Scientist: The surface in question is a mostly helical face of a DUF4375 domain-containing protein from Paenibacillaceae, greasy through the middle and rimmed with charged side chains. A small two-helix minibinder lies across it.
Target sequence: MLLAVRGKDITTKTEMYQQLNEGQKGLYLFYSFHNHAKTIEEFYWFSSYYILEIQSWSGIKSGVQYFKDFEMVDLLEQMEDLIMQRSEDMNKGQQVSPTDLEKDKGLLNAVTEYFAKYNELSEKTINRMNEWIIDHQEDFLEMD
Starting binder: MSKKKRKKIIEKILEFYAYLYDLASVIHLPGYLKFFRLRKKKKKNKNGEDEDEFDEEEEEEVEDIMEEQFEEFTEPIIKRVEELLEE

Predicted structure:
């Protein structure tokens, strides 16, 4: 299934990403993360994935900041602090798992608070990005 | 003039978001497959049991999720453009 896609798609898509300007990169990264924030387990695990493995959280924060949505930036920083502190407390080789929330009540409580706030703020973030795109169409919608 | 302009803007938005959708597949498909495998974690997944067999049902489900997410993500901006140009 993934054989033909892995090598070629990764190289091609790395070049596609690098051709995006700062605002487009921010929109892309937020869009990709937002699609993974459907449930609390996805929100937790994909945040950890973006922060620790693919290391794109700073790009998401910079992107949201580009659109001047500072409340969402603050939330993303709080979530990052949680994940980074937990990572420092984990043993080497220990892997972040979606099931961690079932095993750690304190973690579940903290993530529940941030996920609820994320759901409150994300509509505003999307609307702000949409208004920005509409007002700056030449910067976002011209892919030549 | 405004109807033609509105349609053109909507087409550009859809084209750009389709570009982002295609670009996002590099992260979404591997990420979701890993997420689901870690959730299911019942058997020991030591060596050859990591599902080279590709669990085609999970991959198809992820693709359906991604298509639905694309529609949900683009709907607000399309609606907003329609509102602005209707005035």
């Amino acid at each position: 299934m993934l054989l033909a896609v892995r090598g070629k798609d990764i190289t091609t898509k790395t070049e596609m990403y690098q051709q995006l300007n700062e605002g487009q990169k921010g929109l892309y990264l937020f869009y990709s993360f937002h699609n993974h924030a459907k449930t609390i387990e996805e929100f937790y695990w994909f945040s950890s994935y973006y922060i620790l493995e693919i290391q794109s959280w700073s790009g998401i924060k910079s992107g949201v900041q580009y659109f001047k949505d500072f409340e969402m930036v603050d939330l993303l920083e709080q979530m990052e602090d949680l994940i980074m502190q937990r990572s420092e407390d984990m043993n080497k080789g220990q892997q972040v798992s979606p099931t961690d929330l079932e095993k750690d009540k304190g973690l579940l409580n903290a993530v529940t608070e941030y996920f609820a706030k994320y759901n409150e703020l994300s509509e505003k973030t999307i609307n702000r990005m949409n208004e920005w795109i509409i007002d700056h169409q030449e910067d976002f919608l011209e892919m030549d | 003039m405004s109807k033609k302009k509105r349609k053109k803007i909507i087409e550009k938005i859809l084209e750009f978001y389709a570009y982002l959708y295609d670009l996002a597949s590099v992260i979404h498909l591997p990420g979701y497959l890993k997420f689901f495998r870690l959730r299911k974690k019942k058997k020991k997944n030591k060596n050859g049991e990591d599902e080279d067999e590709f669990d085609e049902e999970e991959e198809e489900e992820v693709e359906d999720i991604m298509e639905e997410q694309f529609e949900e993500f683009t709907e607000p901006i399309i609606k907003r453009v329609e509102e602005l140009l209707e005035e």

Colleague: Every structure and every binding outcome discussed here is a computational prediction, not an experimental measurement. In the starting complex, helix 1 of the binder supplies most of the contacts. Its side chains run along the target's Leu27, Tyr28, Trp45 and Phe46, with the target's Lys13 near one stretch and its Glu41, Glu42 and Glu53 near another. Helix 2 adds contacts around the target's Asn130, Glu131 and Ile134.

Scientist: Take I9M/L23I/I27K, all on helix 1. Ile9 touches the target's Gln137, Leu23 covers its Lys13, Tyr17 and Tyr28, and Ile27 sits against its Tyr50 and Ile54. What happens?

Colleague: The variant ranks about level with the parent sequence, which stays as it is. Met9 keeps Gln137, Ile23 trades Lys13 for the target's Met16 and Leu20, and Lys27 moves to its Tyr17 and Tyr28. The swaps at 9 and 23 keep greasy side chains, which may be why little changes; the contacts don't explain why a lysine is tolerated at 27.

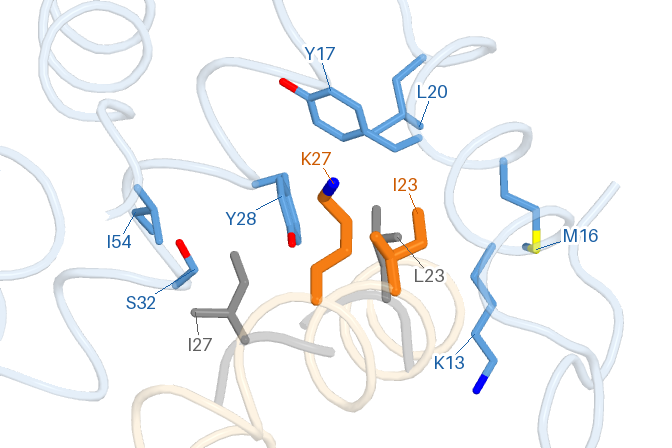
Close-up of L23I and I27K, old side chains gray, new ones orange and target residues blue, including Lys13, Tyr17, Tyr28 and Ile54. Only one of the repeated predictions is pictured each time, with dashes for its possible hydrogen bonds; the description keeps to bonds found in a majority of the models.

Scientist: Now L20S/L23E, in the middle of helix 1. Leu20 fills in against the target's Leu27 and Tyr28, and Leu23 still has its contacts with Lys13, Tyr17 and Tyr28. Does polarity work here?

Colleague: This one ranks worse, and the parent sequence is unchanged. The pose shifts; Ser20 keeps only Tyr28, while Glu23 keeps Lys13 and Tyr28 but loses Tyr17. Probably two polar side chains are a poor match for such a greasy patch, though the pair can't be separated.

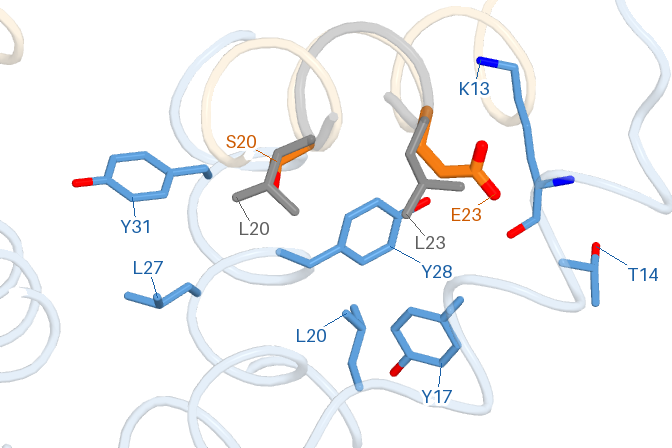
Close-up of L23E and L20S, with target residues including Lys13, Tyr17, Leu27 and Tyr28.

Scientist: Next, I27L on helix 1 with R80N on helix 2. Ile27 touches the target's Tyr50 and Ile54; Arg80 forms a salt bridge with its Glu131 and also rests on Ile134.

Colleague: It ranks far better, so both swaps enter the parent sequence. The pose shifts again. Leu27 now lies on the target's Tyr28, and Asn80 gives up the salt bridge for hydrogen bonds to Asn127 and Asn130. A small polar side chain plausibly suits those two asparagines, but the gain belongs to the pair.

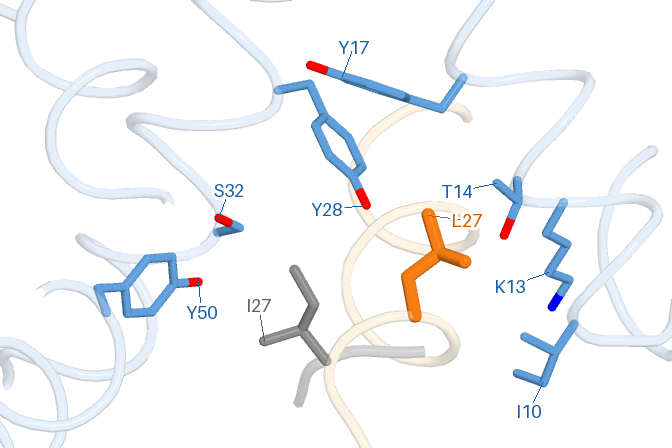
Close-up of I27L, with target residues including Lys13, Tyr17, Tyr28 and Tyr50.

Scientist: What about Y19F/V26D/G31A on helix 1? Tyr19 touches the target's Val5, Met16 and Met143, Val26 covers its Lys13, and Gly31 only grazes Trp45, Phe46 and Tyr49.

Colleague: The variant ranks far worse, and its swaps are dropped. Phe19 loses Val5 but gains the target's Leu20, Asp26 contacts Ile10 instead of Lys13, and Ala31 settles on Phe46 and Tyr49. Placing a charge beside greasy Ile10 may hurt, but no single swap can be blamed.

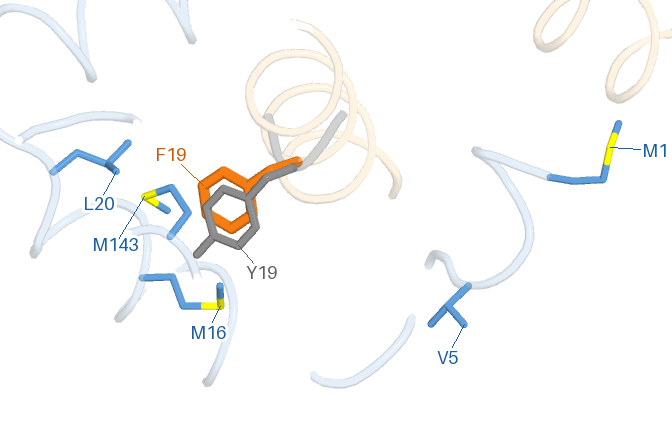
Close-up of Y19F, with the target's Met1, Val5, Met16, Leu20 and Met143.

Scientist: Try A18L/G31A on helix 1 and L84I near the end of helix 2. Ala18 touches the target's Leu2, Gly31 has the same slight contacts, and Leu84 sits on Asn130, Glu131 and Ile134.

Colleague: It ranks about the same, so the parent sequence stands. Leu18 finds no lasting partner on the target, Ala31 again reaches Phe46 and Tyr49, and Ile84 keeps all three of its neighbors. Leucine and isoleucine are alike in size and greasiness, which fits the quiet result at 84.

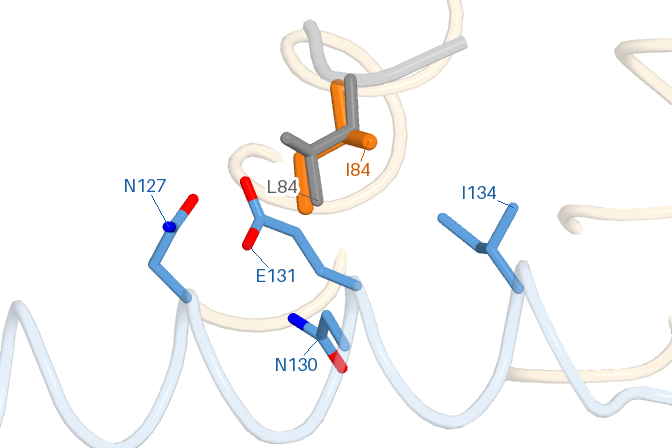
Close-up of L84I, with the target's Asn127, Asn130, Glu131 and Ile134.

Scientist: L27D/F73W touches both helices. Leu27 lies on the target's Tyr28, and Phe73 on its Tyr31 and Asn35. Could an acid at 27 use the nearby Lys13?

Colleague: It does, yet the variant ranks worse and isn't kept. Asp27 forms a salt bridge with Lys13 but leaves Tyr28, Trp73 holds the same two neighbors as before, and the pose shifts. Perhaps the new charge pair doesn't repay the lost greasy contact; the tryptophan's share is unknown.

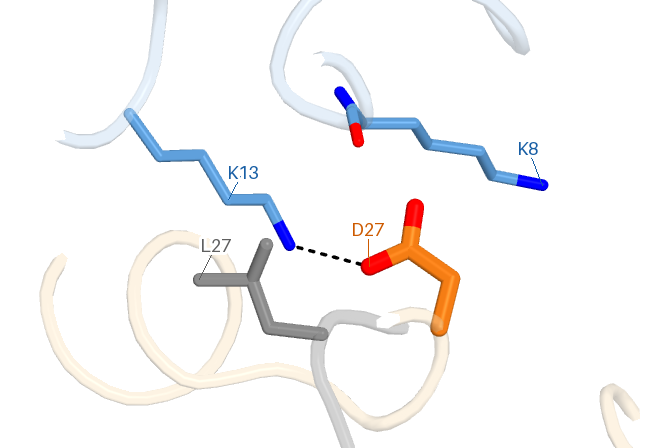
Close-up of L27D, with the old binder laid onto the new pose and the target's Lys8 and Lys13 shown.

Scientist: Then D22I/K34T on helix 1. Asp22 touches the target's Leu3 and Val5; Lys34 rests on its Trp45 and pairs with Glu53.

Colleague: That ranks far worse, so the parent sequence keeps Asp22 and Lys34. Ile22 retains only Val5, and Thr34 keeps Trp45 but loses the salt bridge. Losing a positive charge opposite Glu53 is a likely cost, although the swap at 22 may matter as much.

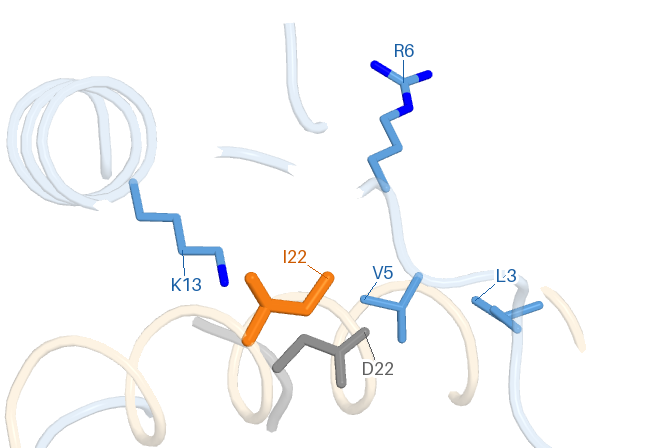
Close-up of D22I, with the target's Leu3, Val5, Arg6 and Lys13.

Scientist: K12E/L38A/E67K spans both helices. Lys12 grazes the target's Leu141, Leu38 covers its Trp45 and Pro98, and Glu67 pairs with its Arg6.

Colleague: Again it ranks far worse, and nothing is carried forward. Glu12 now rests on Leu141, Ala38 reaches only Pro98, and Lys67 has no steady contact. Alanine is probably too small to cover Trp45, and a lysine can't pair with Arg6, but the three effects are tangled together.

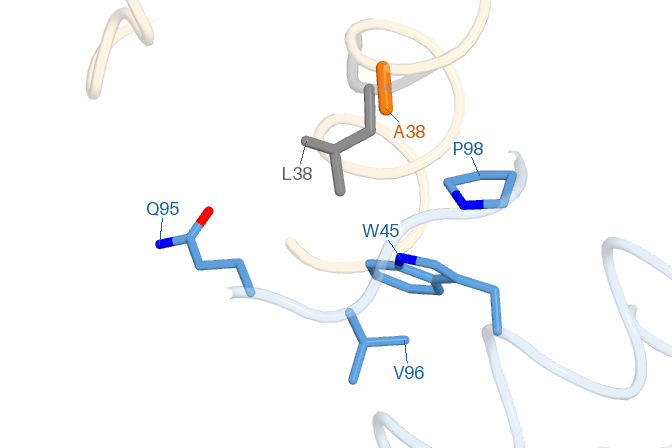
Close-up of L38A, with the target's Trp45, Gln95, Val96 and Pro98.

Scientist: H28S/R39K on helix 1 comes with L84I on helix 2. His28 only brushes the target's Ser32, Arg39 sits on its Pro98, and Leu84 has the neighbors we've covered.

Colleague: The variant ranks better, so all three swaps join the parent sequence. Ser28 hydrogen-bonds to the target's His36, Lys39 keeps Pro98 and adds a salt bridge with Glu41, and Ile84 holds its old contacts. The new polar and charged pairings may help, though the trio can't be split.

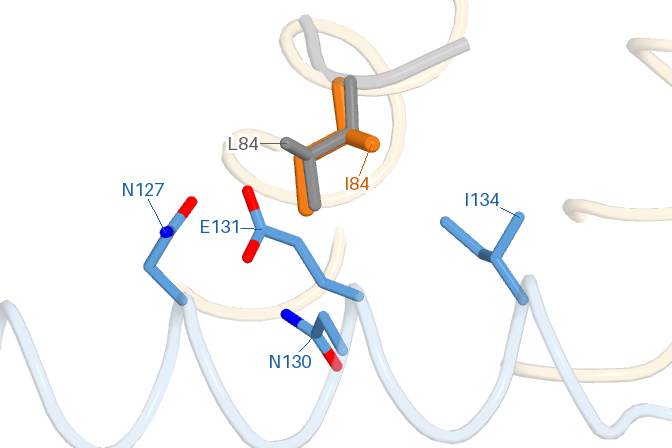
Close-up of L84I, with the target's Asn127, Asn130, Glu131 and Ile134.

Scientist: E15F/F16A sits early in helix 1. Glu15 hardly meets the target's Met1, while Phe16 touches Gln24, Leu27, Phe140 and Leu141. Can the aromatic move over by one position?

Colleague: Not according to the model: the variant ranks far worse, leaving the parent sequence alone. Phe15 finds the target's Met143, but Ala16 keeps only Phe140. The likeliest reason is that alanine is too small to replace what Phe16 covers.

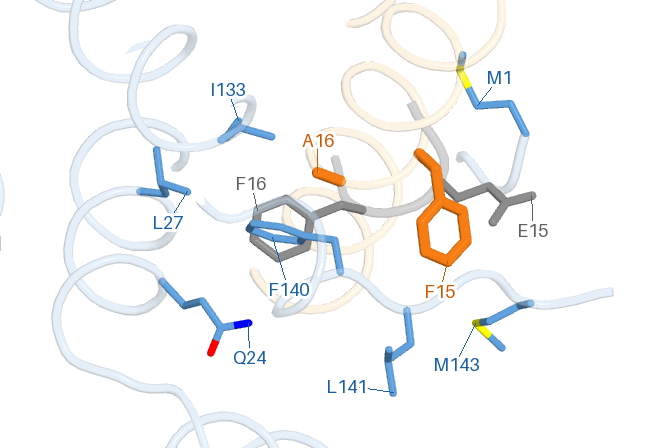
Close-up of F16A and E15F, with target residues including Gln24, Leu27, Phe140, Leu141 and Met143.

Scientist: D22E/Y32L, also on helix 1. In the current parent sequence Asp22 touches the target's Val5 and Arg6, hydrogen-bonds to Arg6's backbone and forms a salt bridge with Lys13. Its own backbone also bonds to Lys13. Tyr32 covers His36 and Phe46.

Colleague: This ranks better, and both swaps are kept. Glu22 retains only the backbone hydrogen bond to Lys13, while Leu32 still covers His36 and Phe46. A leucine suits greasy Phe46, but with so many contacts lost at 22, the list doesn't really explain the gain.

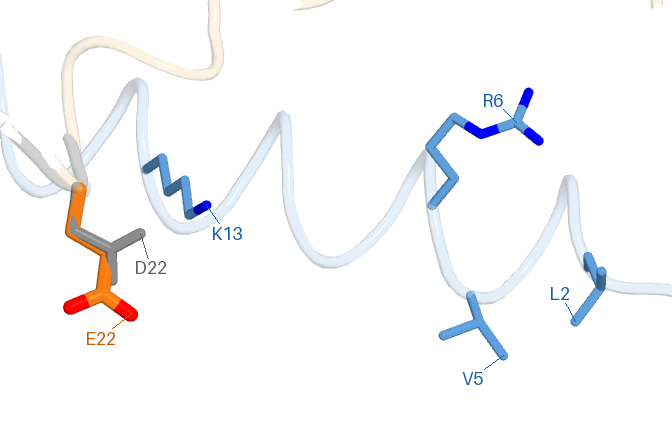
Close-up of D22E, with the target's Leu2, Val5, Arg6 and Lys13.

Scientist: A18L/V26D/K42A, along helix 1. Ala18 has no steady partner now, Val26 covers the target's Ile10 and Lys13, and Lys42 rests on its Thr99.

Colleague: It ranks worse, so the parent sequence holds. Leu18 still finds nothing, Asp26 stays by Ile10 and gains a salt bridge with Lys13, and Ala42 hardly reaches Thr99. As before, an acid against Ile10 may be the trouble, even with Lys13 paired, but the bundle leaves that open.

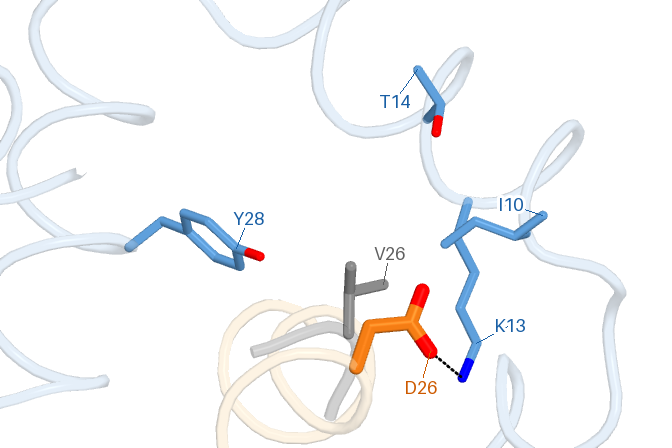
Close-up of V26D, with the target's Ile10, Lys13, Thr14 and Tyr28.

Scientist: G31A/F35Y/K42A, on the same helix. Gly31 and Lys42 are as described; Phe35 lies against the target's Glu42, Trp45, Phe46 and Pro98.

Colleague: No real difference: it ranks level, and the parent sequence stays. Tyr35 keeps all four neighbors and adds a hydrogen bond to Glu41, Ala31 touches Phe46 and Tyr49, and Ala42 nearly loses Thr99. Tyrosine keeps the aromatic ring, which probably explains why 35 tolerates it.

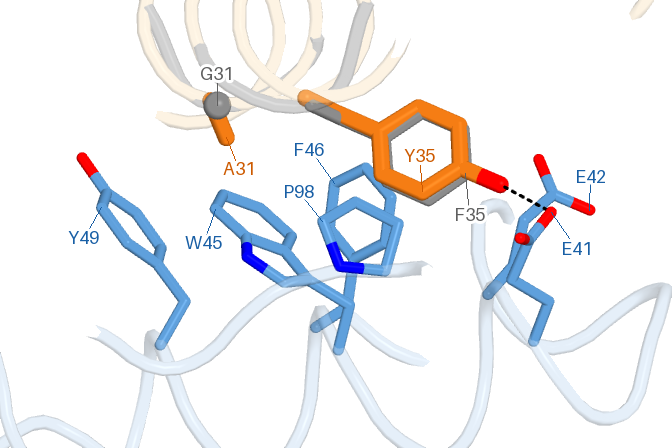
Close-up of F35Y and G31A, with the target's Glu41, Glu42, Trp45, Phe46, Tyr49 and Pro98.

Scientist: L32H/K34L, still on helix 1. Leu32 covers the target's His36 and Phe46; Lys34 touches Trp45 and pairs with Glu53.

Colleague: The variant ranks worse and is set aside. His32 keeps His36 but loses Phe46, and Leu34 keeps Trp45 without the salt bridge. Glu53 left without its partner is a plausible cause, as is the lost greasy contact at 32.

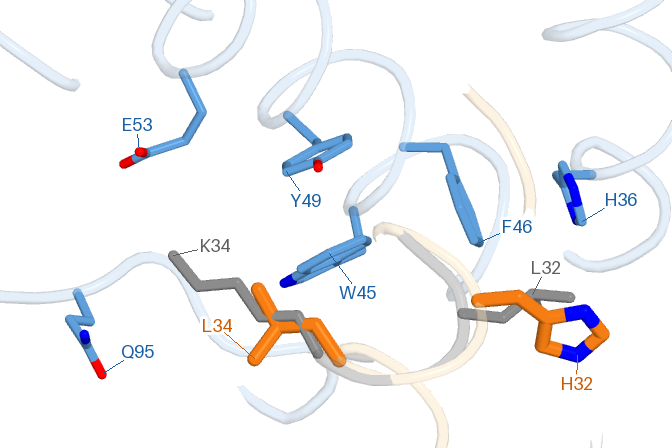
Close-up of K34L and L32H, with target residues including His36, Trp45, Phe46 and Glu53.

Scientist: G48P/D50N moves to the loop between the helices, where neither residue steadily touches the target.

Colleague: It ranks about the same, and the parent sequence is untouched. Pro48 and Asn50 make no steady contact either, so the interface gives little reason for a change.

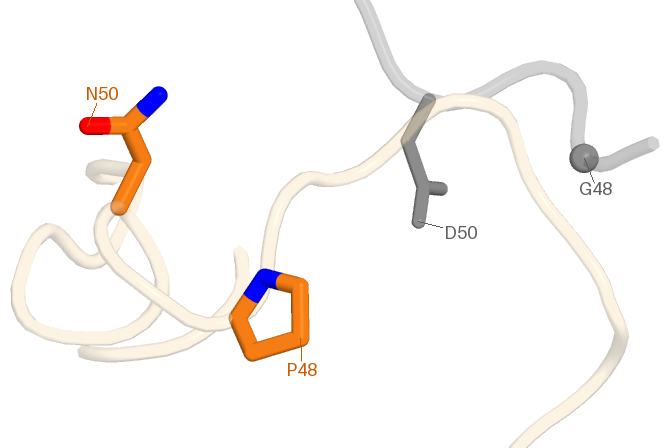
Close-up of G48P and D50N, with the old binder laid onto the new pose and no target residue close enough to be drawn.

Scientist: L27E/F35Y returns to helix 1. Leu27 now touches the target's Tyr28 and Tyr50, and Phe35 has its usual four neighbors.

Colleague: This ranks worse, so Leu27 and Phe35 stay. Glu27 only grazes its surroundings, whereas Tyr35 holds all four neighbors. Since F35Y also appears in a variant that ranks level, the acid at 27 is the likelier problem, probably a poor fit beside those tyrosines.

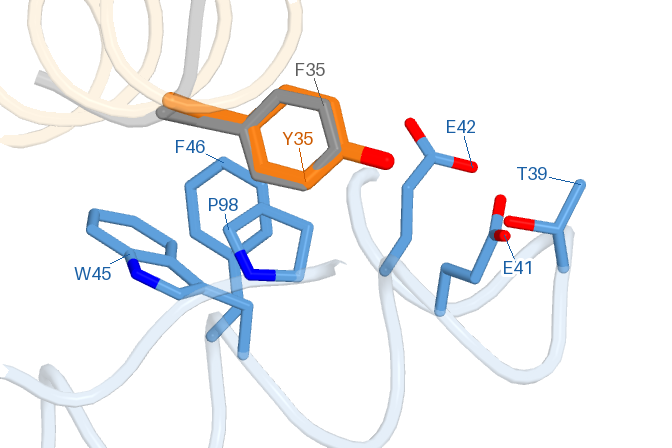
Close-up of F35Y, with target residues including Glu41, Glu42, Trp45, Phe46 and Pro98.

Scientist: E22Y/N80T, one swap per helix. Glu22 has its backbone hydrogen bond to the target's Lys13; Asn80 touches Ile126 and Asn127 and hydrogen-bonds to Asn127 and Asn130.

Colleague: It ranks far worse, and the parent sequence keeps both residues. Tyr22 scarcely meets Lys13, and Thr80 keeps Asn127 but neither hydrogen bond. Those lost bonds are a reasonable suspect, as is the missing acid at 22.

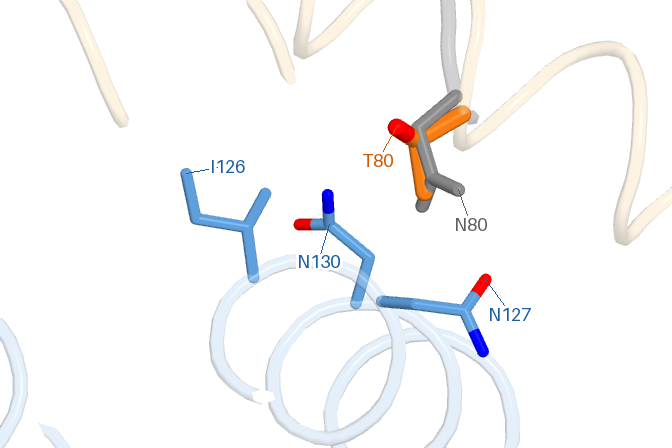
Close-up of N80T, with the target's Ile126, Asn127 and Asn130.

Scientist: And Y17L/F73I? Tyr17 on helix 1 touches the target's Tyr31 and Ile133 and hydrogen-bonds to Asn130; Phe73 on helix 2 covers Tyr31 and Asn35.

Colleague: Far worse in rank, so neither swap is kept. Leu17 holds only Tyr31, and Ile73 only Asn35. Leucine cannot make Tyr17's hydrogen bond, a likely part of the loss, but both aromatics go at once.

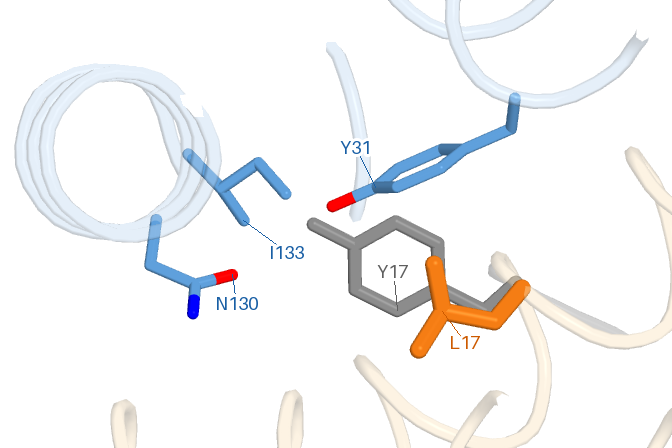
Close-up of Y17L, with the target's Tyr31, Asn130 and Ile133.

Scientist: So which design is best overall?

Colleague: The parent sequence as it stands after D22E/Y32L. It carries D22E, I27L, H28S, Y32L, R39K, R80N and L84I, and it ranks far better than the starting binder.
Best design: MSKKKRKKIIEKILEFYAYLYELASVLSLPGLLKFFRLKKKKKKNKNGEDEDEFDEEEEEEVEDIMEEQFEEFTEPIIKNVEEILEE

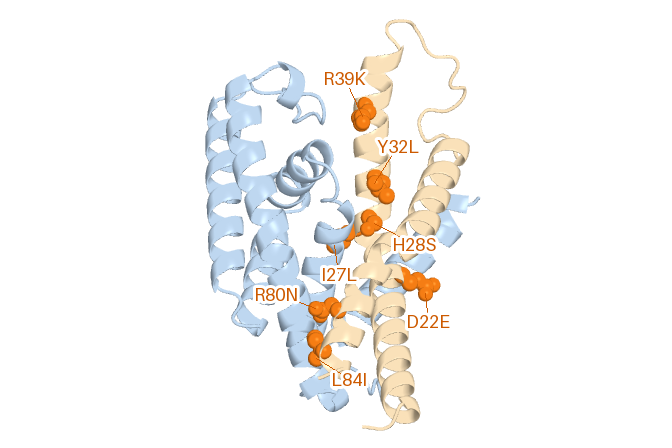
The whole final complex, target pale blue and binder pale orange, with the side chains that differ from the start as orange spheres.

Scientist: What does this target want from a binder, then?

Colleague: The predictions favor a greasy, partly aromatic helix 1. Phe16, Tyr17, Leu20, Leu23, Leu32, Phe35 and Leu38 cover much of the target's central surface; isoleucine passes at 23 and tyrosine at 35. Position 27 favors leucine: lysine ranks level in the early pose, while both acids come with worse ranks. Val26 also looks better left greasy, since both variants with aspartate there rank worse.

Charge belongs at the rim. Lys34 faces the target's Glu53, and both variants that remove it rank worse. Lys39 pairs with Glu41, and an acid at 22, near Lys13, seems preferable to isoleucine or tyrosine. On helix 2, Asn80 suits the target's Asn127 and Asn130, Phe73 looks worth keeping, and 84 accepts leucine or isoleucine.

What to avoid is polar or shrunken side chains in the greasy center, and lost charge partners at the edge. Most of these swaps came in groups, so each lesson is a lead to test singly.